Designing a minibinder against a histidine phosphatase family protein

A histidine gives our target its name: it is a histidine phosphatase family protein, and enzymes of this family pass a phosphate through a catalytic histidine. Our binder is a helical minibinder of 68 residues. Every structure and every effect on binding here is a computational prediction, and none is measured.

Target sequence, possibly one domain of the protein: MMKELLLLRHAKSSWDDPSLADVERPLAPRGRRAAPRMGRELARRGWLPDRVLVSPARRAQQTWRLVAAEIGRMELAPGSGEGLYMAAPEQLLAALQEIPEKAARVLLVGHNPGMEDFASRLAGDGSEEDALERMREKFPTAAVARFAFDGRWDALSFGQARLLDFLKPRDFG

Starting binder sequence: QRRPTREDVEYYVKNDEPYKSQSKRFLKYLEENRGSEGFSEEEARRKFFNMIIMGLSERQEDEEELLQ

The predicted pose of the binder on its target:
Amino acid sequence: MMKELLLLRHAKSSWDDPSLADVERPLAPRGRRAAPRMGRELARRGWLPDRVLVSPARRAQQTWRLVAAEIGRMELAPGSGEGLYMAAPEQLLAALQEIPEKAARVLLVGHNPGMEDFASRLAGDGSEEDALERMREKFPTAAVARFAFDGRWDALSFGQARLLDFLKPRDFG
Amino acid sequence: QRRPTREDVEYYVKNDEPYKSQSKRFLKYLEENRGSEGFSEEEARRKFFNMIIMGLSERQEDEEELLQ
Repeated sequence: MMKELLLLRHAKSSWDDPSLADVERPLAPRGRRAAPRMGRELARRGWLPDRVLVSPARRAQQTWRLVAAEIGRMELAPGSGEGLYMAAPEQLLAALQEIPEKAARVLLVGHNPGMEDFASRLAGDGSEEDALERMREKFPTAAVARFAFDGRWDALSFGQARLLDFLKPRDFG
Repeated sequence: QRRPTREDVEYYVKNDEPYKSQSKRFLKYLEENRGSEGFSEEEARRKFFNMIIMGLSERQEDEEELLQ
């Protein structure tokens, strides 16, 4: 059964208030503009998730809410995301392995460097060469990597998925 | 793009905000939780280090964007 994974790096965050704990840092104005733009792009392409995992960080939660509004998915409750804050590639993989088999398209909202490292290790044979090149250059805030794989979530492994698309907010400005 | 190092972390937690304040709060958190059931100081330090690395990486990207 074909499954899809969308990896979304949270949009640009603010450093304006140095008194905030890192997990509480919100989106910057530029990030609040980029997130809905990326949401509209996902909608235009029909890349609508049926399950979402979101880091507890404020910036990730805000990114998801802005995207969710544009794709008509405001009622999707994020799954347990506690392990996604500052997650290493292995923690991201483990979280995806807990996803119910019936989920067909999952969106994960998280952070670098773990996300870019995970995406690089997940991509295997059959990946689109242009998408790989773009992803290897930079995985910026608000970027989306789209993967597909055949198999079960609980058996997902590094190297198994095909990177099909890599979108950057700069693409749509 | 160069990924932040342990030396970078040590420099910024000593010299620059918000990393100095984050380090101070983290050390207080360690003191308050040392000896608590289920608390691992090793794991807490690893998570703190990763948090600083994540923030430094974002800062470097912001600076790179300004230069381009």

That histidine, the target's H10, lies in a loop near the basic R9, K12 and R59, with W15, Y85 and M86 offering nonpolar surface. The binder approaches mainly with its second and third helices. All edits are to the binder, and each mutant is compared with the parent sequence, the best design up to that point.

1. Problem: Is Q22S an upgrade over the parent sequence for binding? Solution: No, it is a predicted downgrade. The binder's Q22, on helix 2, only grazes the target's L20 and D22, yet with the shorter serine the binder cannot be placed with confidence. Such faint contacts do not explain the loss. The edit is dropped.

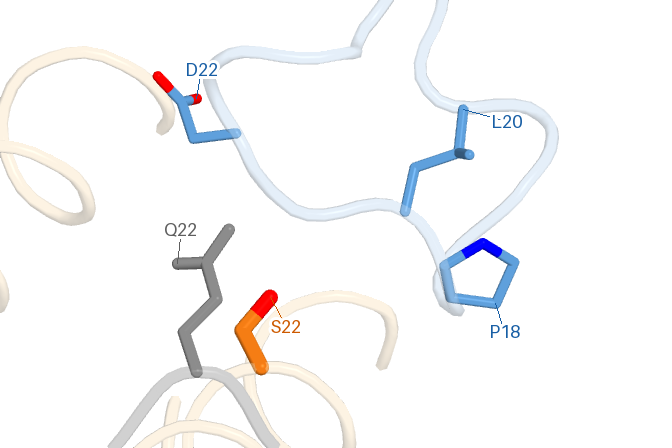
Q22S near the target's P18, L20 and D22, with the old side chain gray, the new one orange and target residues blue. Each close-up shows one of several predicted models, with close polar atoms joined by dashes; some don't hold up in repeat predictions, and the text doesn't count them.

2. Problem: How does Q22R alter the way the binder recognises the target? Solution: Predicted recognition worsens. Arginine might seem a partner for the target's D22, but again no reliable binding mode emerges. Since a smaller and a larger residue both lose, glutamine's length and neutral amide may suit this spot. Q22 stays.

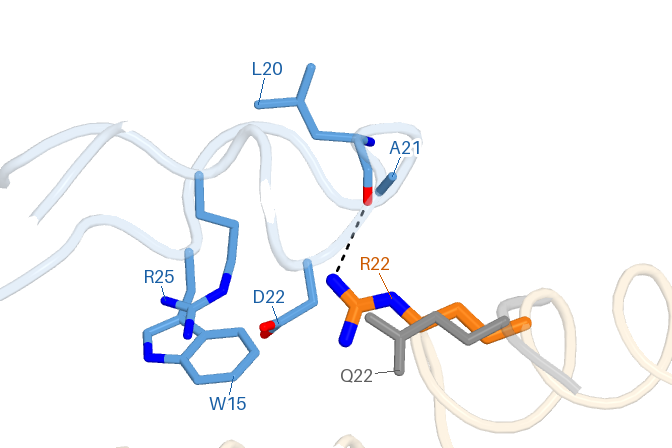
Q22R with the target's W15, L20, A21, D22 and R25.

3. Problem: Is binding to the target preserved in the R25I mutant? Solution: It is predicted to be preserved and greatly improved. On helix 2, the binder's arginine merely brushes the target's S19 and L20, whereas isoleucine rests against S19 and A21. A compact nonpolar group probably fits these small residues better. Elsewhere, the binder's Q22, E43 and R46 gain hydrogen bonds to the target's L20 backbone, Q91 and M86 backbone, respectively, although binder E58 loses its bonds to target H10 and S13. R25I enters the parent sequence.

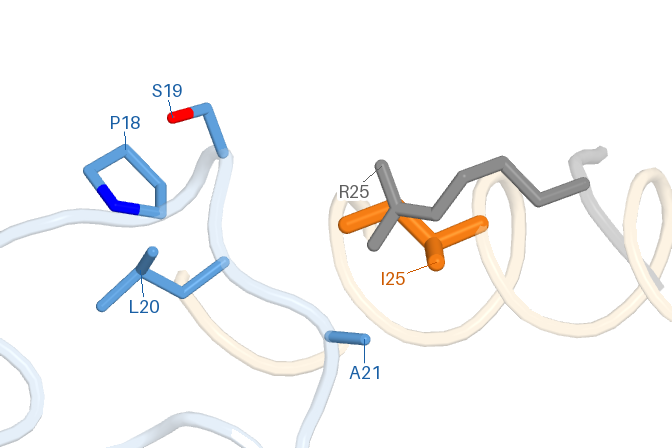
R25I beside the target's P18, S19, L20 and A21.

4. Problem: Is K47L with N50R an upgrade for binding? Solution: No, the pair is a large predicted downgrade. On helix 3, the binder's K47 lies against the target's Y85 and M86, while leucine reaches only M86. Binder position 50 touches the target's P113 with either side chain. The binder's E43 and R46 also lose their hydrogen bonds to target Q91 and the M86 backbone, which may account for the drop. We cannot blame either edit alone, and neither is kept.

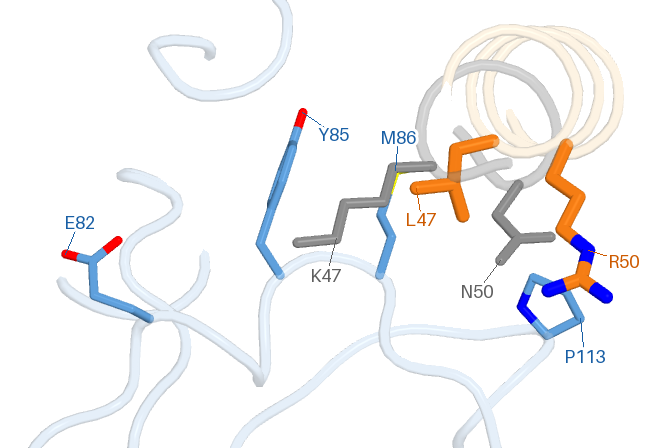
K47L and N50R with the target's E82, Y85, M86 and P113.

5. Problem: How does I25V with E58Q alter recognition? Solution: Predicted recognition worsens sharply, and the binder's placement becomes uncertain. Valine shortens the side chain that meets the target's S19 and A21, while glutamine removes the charge behind binder E58's salt bridge to target R9. Either could matter, and this mutant cannot separate them. Both are discarded.

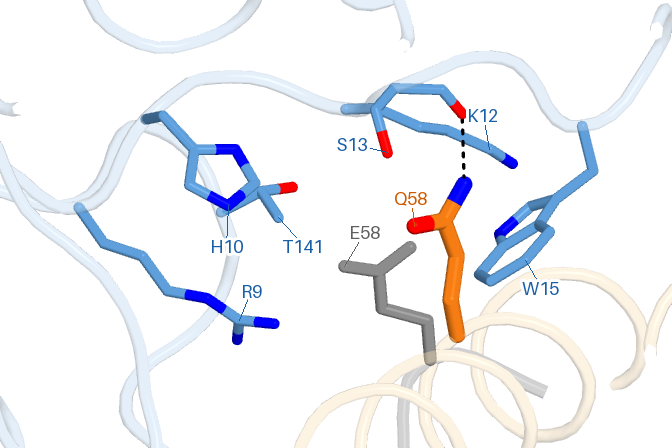
E58Q among the target's R9, H10, K12, S13, W15 and T141.

6. Problem: Is binding preserved in the R46M mutant? Solution: No, predicted binding is greatly reduced. The binder's R46, on helix 3, hydrogen-bonds to the target's Q91 and M86 backbone. With methionine, no trustworthy complex is found, plausibly because its side chain is long but cannot donate hydrogen bonds. Arginine stays.

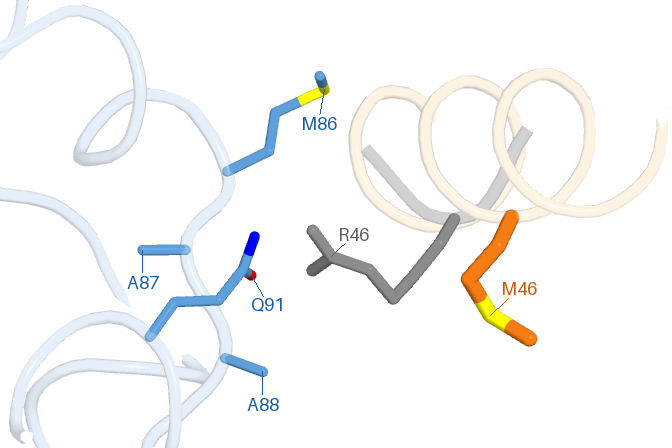
R46M near the target's M86, A87, A88 and Q91.

7. Problem: Is M54E an upgrade over the parent sequence? Solution: Yes, it is a large predicted upgrade. The binder's M54, midway along helix 3, simply leans on the target's N112 and P113. Glutamate forms a salt bridge with target R59, hydrogen-bonds to H10 and the N112 backbone, and fits against M86 and H111. A pocket suited to phosphate should welcome a carboxylate, which is the likely reason. Nearby, binder S57 gains a hydrogen bond to target R9, and binder E58 gives up R9 while gaining contact with target K12. M54E is carried forward.

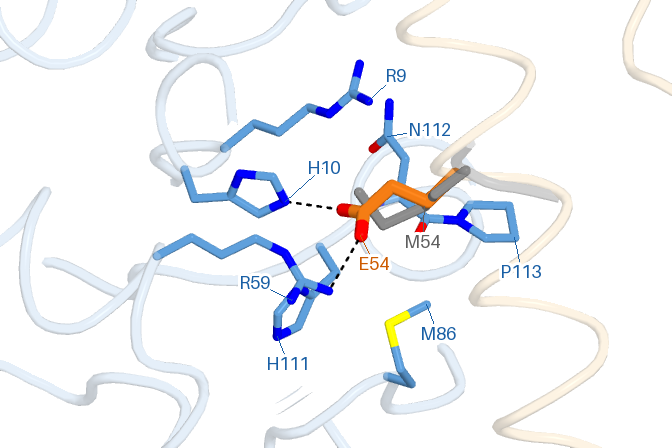
M54E among the target's R9, H10, R59, M86, H111, N112 and P113.

8. Problem: How does Q22A with K47E alter recognition? Solution: Predicted recognition becomes much worse. By now the binder's Q22 lies against the target's W15 and hydrogen-bonds to the backbone of L20 and D22, while alanine only skims W15 and P18. The binder's K47 bonds to the target's Y85 backbone and touches M86, while glutamate hardly reaches Y85. Both positions lose their hold, so the blame cannot be divided. Neither edit is kept.

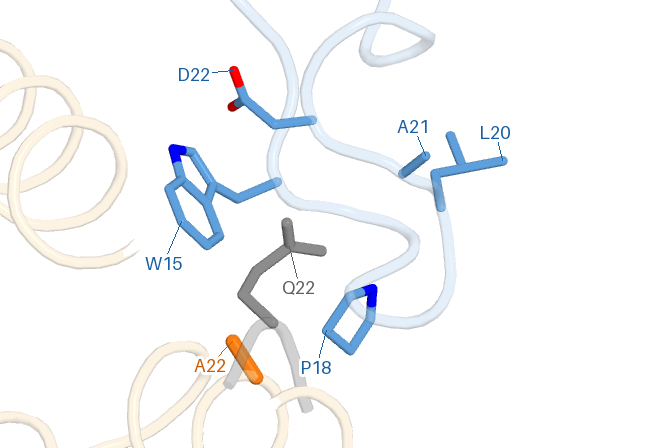
Q22A with the target's W15, P18, L20, A21 and D22.

9. Problem: Is binding preserved in the I25R mutant? Solution: No, it is predicted to be reduced. Restoring the binder's original arginine trades a snug fit against the target's S19 and A21 for glancing contact with P18 and L20. Binder Q22 also loses target W15 and its bond to the D22 backbone. Isoleucine, which seems to help seat its neighbour, remains.

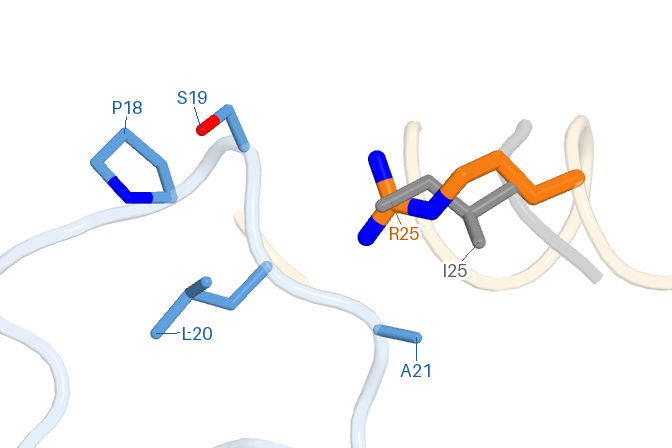
I25R beside the target's P18, S19, L20 and A21.

10. Problem: Is E58P an upgrade for binding? Solution: No, it is a severe predicted downgrade. The binder's E58 makes a salt bridge with the target's K12, hydrogen-bonds to K12 and S13, and touches T141. With proline, the model finds no dependable arrangement. Proline removes the charge and may also distort helix 3, so either effect could be responsible. E58 stays.

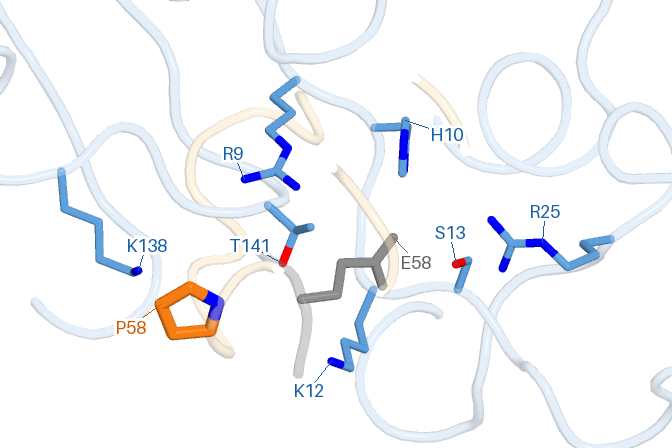
E58P, laid onto the earlier design's pose, with the target's R9, H10, K12, S13, R25, K138 and T141.

11. Problem: How does M51L alter recognition? Solution: Predicted recognition is essentially unchanged. Methionine and leucine at this helix 3 position both nestle against the target's D22 and M86, suggesting that either medium-sized nonpolar group will do. Hydrogen bonds from binder K47 to the target's Y85 backbone and from binder S57 to target R9 disappear at no evident cost. The parent sequence stands.

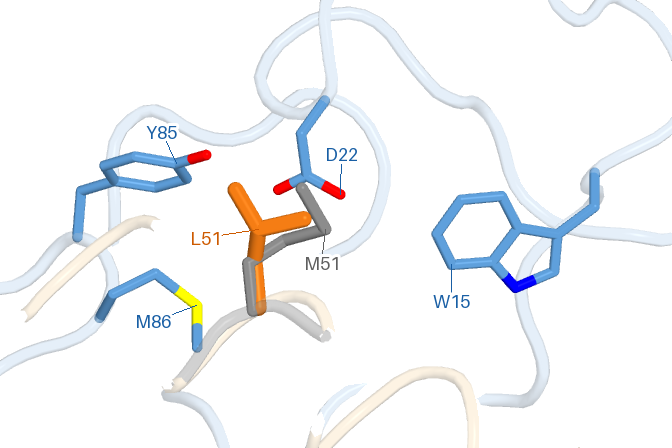
M51L with the target's W15, D22, Y85 and M86.

12. Problem: Is binding preserved in the G55V mutant? Solution: Yes, it is predicted to be essentially preserved. The binder's G55, on helix 3, scarcely meets the target's W15, and valine makes real contact with it. However, binder Y19 loses that same ring, and binder S57 loses its bond to target R9. Gains and losses may cancel. The edit is not adopted.

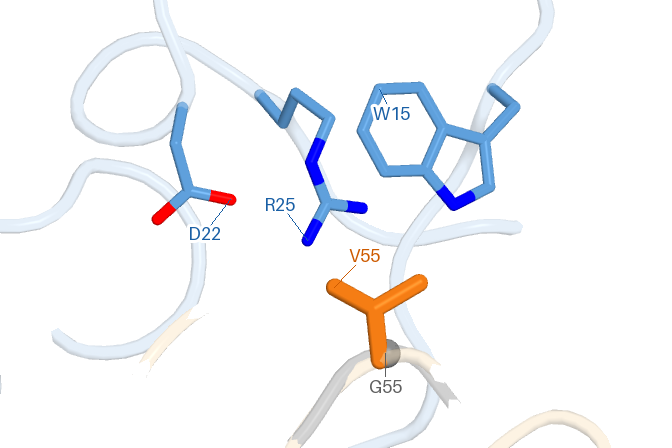
G55V near the target's W15, D22 and R25.

13. Problem: Is D62W an upgrade over the parent sequence? Solution: No, it is a predicted downgrade. Late in helix 3, the binder's D62 forms salt bridges with the target's K12 and R30. Tryptophan only lies against R30, and binder E58 loses its own bridge to K12. These basic residues apparently prefer a countercharge to a large ring. D62 is retained.

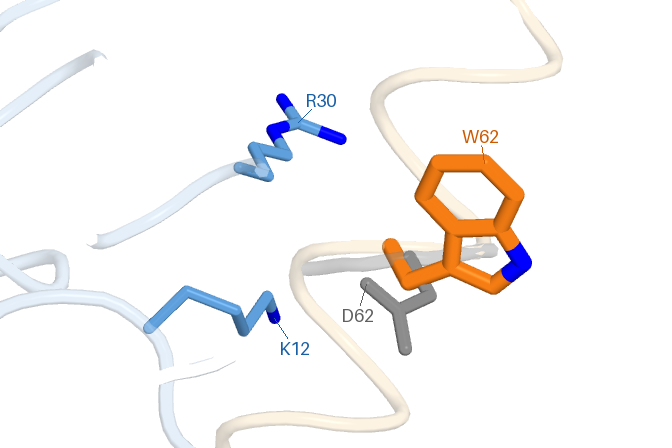
D62W beside the target's K12 and R30.

14. Problem: How does M51L with S57D alter recognition? Solution: Predicted recognition improves. The binder's L51 keeps methionine's contacts with the target's D22 and M86. At binder position 57, on helix 3, serine's hydrogen bond to target R9 gives way to aspartate's salt bridges with R9 and K138. Because M51L alone is neutral in this same parent sequence, the added charge probably supplies the gain. Both edits are carried forward.

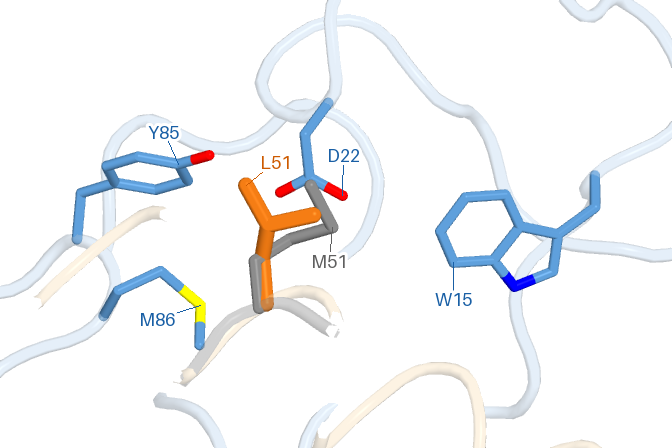
M51L against the target's W15, D22, Y85 and M86.

15. Problem: Is binding preserved in the E61R mutant? Solution: No, predicted binding is reduced. The binder's E61, on helix 3, forms a salt bridge with the target's R9 and hydrogen-bonds to the side chain and backbone of T141. Arginine still touches target K138 and P140, but loses those polar links and brings positive charge close to R9. The lost links, perhaps compounded by repulsion, likely explain the result. E61 stays.

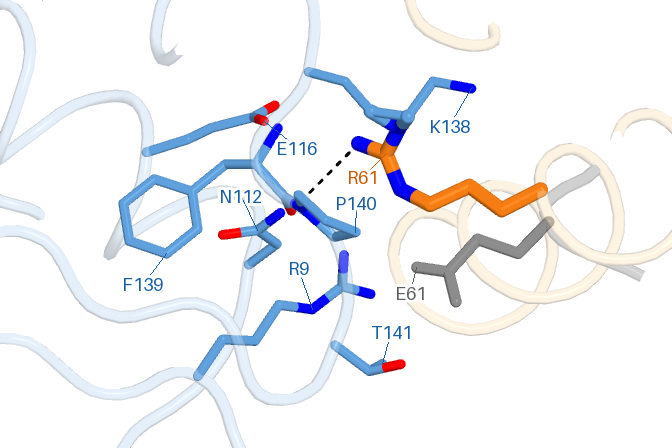
E61R among the target's R9, N112, E116, K138, F139, P140 and T141.

16. Problem: Is G55A an upgrade for binding? Solution: No, it is predicted to be a sideways move. Like valine, alanine reaches the target's W15 while binder Y19 loses it. Binder E54 gains a hydrogen bond to target H111, but the binder's S21 and Q22 give up some contact with the target's P18 and D22. Extra contact again brings no net benefit, and glycine remains.

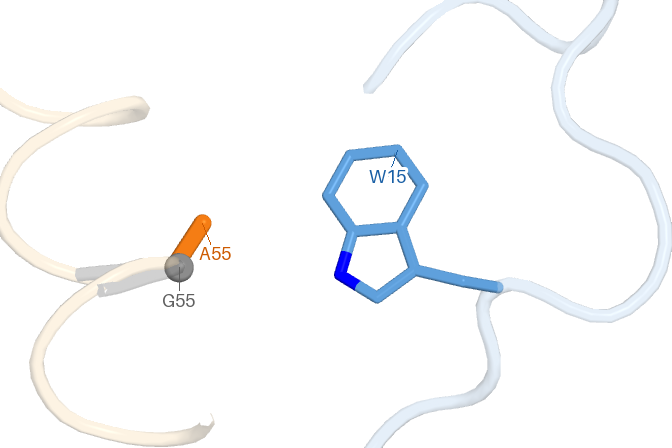
G55A next to the target's W15.

17. Problem: How does E61W with Q68Y alter recognition? Solution: Predicted recognition worsens. Tryptophan at binder position 61 keeps contact with the target's K138 and P140 but forfeits the links to R9 and T141. At the binder's tail, tyrosine settles against target R170, which glutamine only grazes. The result with E61R makes the missing glutamate a suspect, though neither edit is tested alone. Both are dropped.

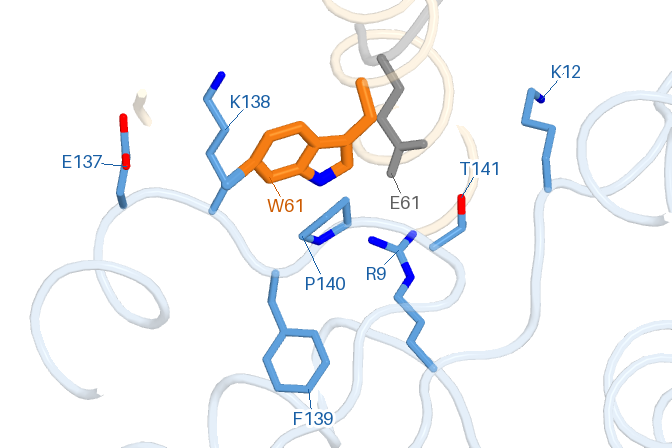
E61W with the target's R9, K12, E137, K138, F139, P140 and T141.

18. Problem: Is binding preserved in the E58R mutant? Solution: No, predicted binding falls steeply, and no convincing complex remains. The binder's glutamate pairs with the target's K12 and hydrogen-bonds to S13, whereas arginine would bring positive charge to an already basic loop. Every mutant that replaces E58 loses a reliable placement, which suggests that the carboxylate matters. The edit is rejected.

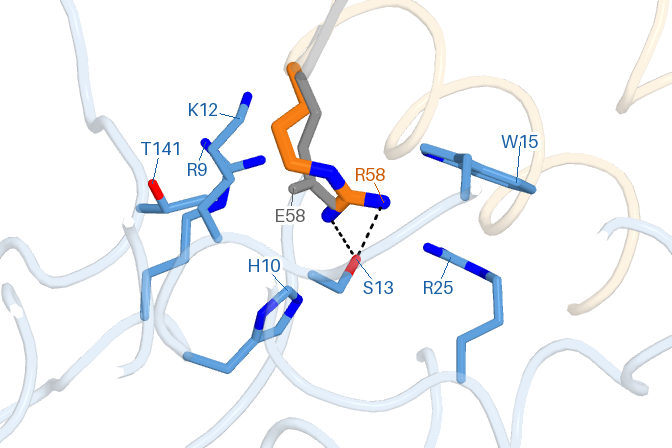
E58R among the target's R9, H10, K12, S13, W15, R25 and T141.

The best design overall is mutant 14, carrying R25I, M51L, M54E and S57D. It is predicted to bind far better than the starting design, and its interface is modelled with confidence.

Final binder sequence: QRRPTREDVEYYVKNDEPYKSQSKIFLKYLEENRGSEGFSEEEARRKFFNLIIEGLDERQEDEEELLQ

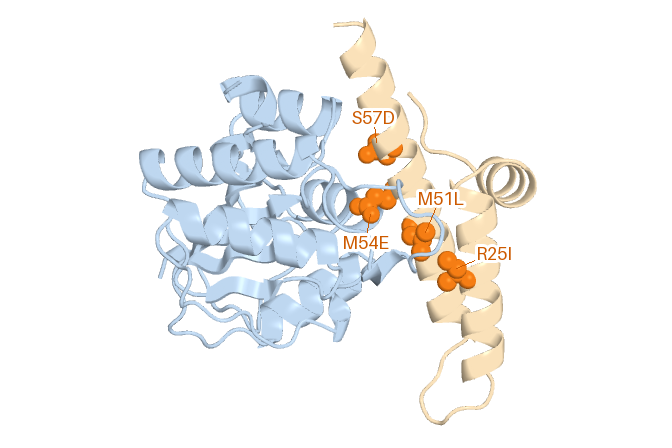
The whole final complex, with the target pale blue, the binder pale orange and side chains that differ from the start shown as orange spheres.

So what does this target want from a binder? Above all, the predictions favor an acidic face on helix 3. The binder's E54 reaches the target's H10, R9 and R59; D57 pairs with R9 and K138; E58 with K12 and S13; E61 with R9 and T141; and D62 with K12 and R30.

Around that centre, they favor hydrogen-bond donors at binder positions 22 and 46: glutamine for the target's L20 and D22 backbone, and arginine for its Q91. Binder K47 appears worth keeping beside target Y85 and M86, though it is only ever changed alongside another edit. Binder position 25 prefers isoleucine to arginine against target S19 and A21, position 51 accepts methionine or leucine, and position 55 tolerates glycine, alanine or valine.

The predictions argue against putting positive charge or bulky aromatic rings in place of the binder's acids, against proline at position 58, and against giving up the hydrogen bonds of Q22 and R46.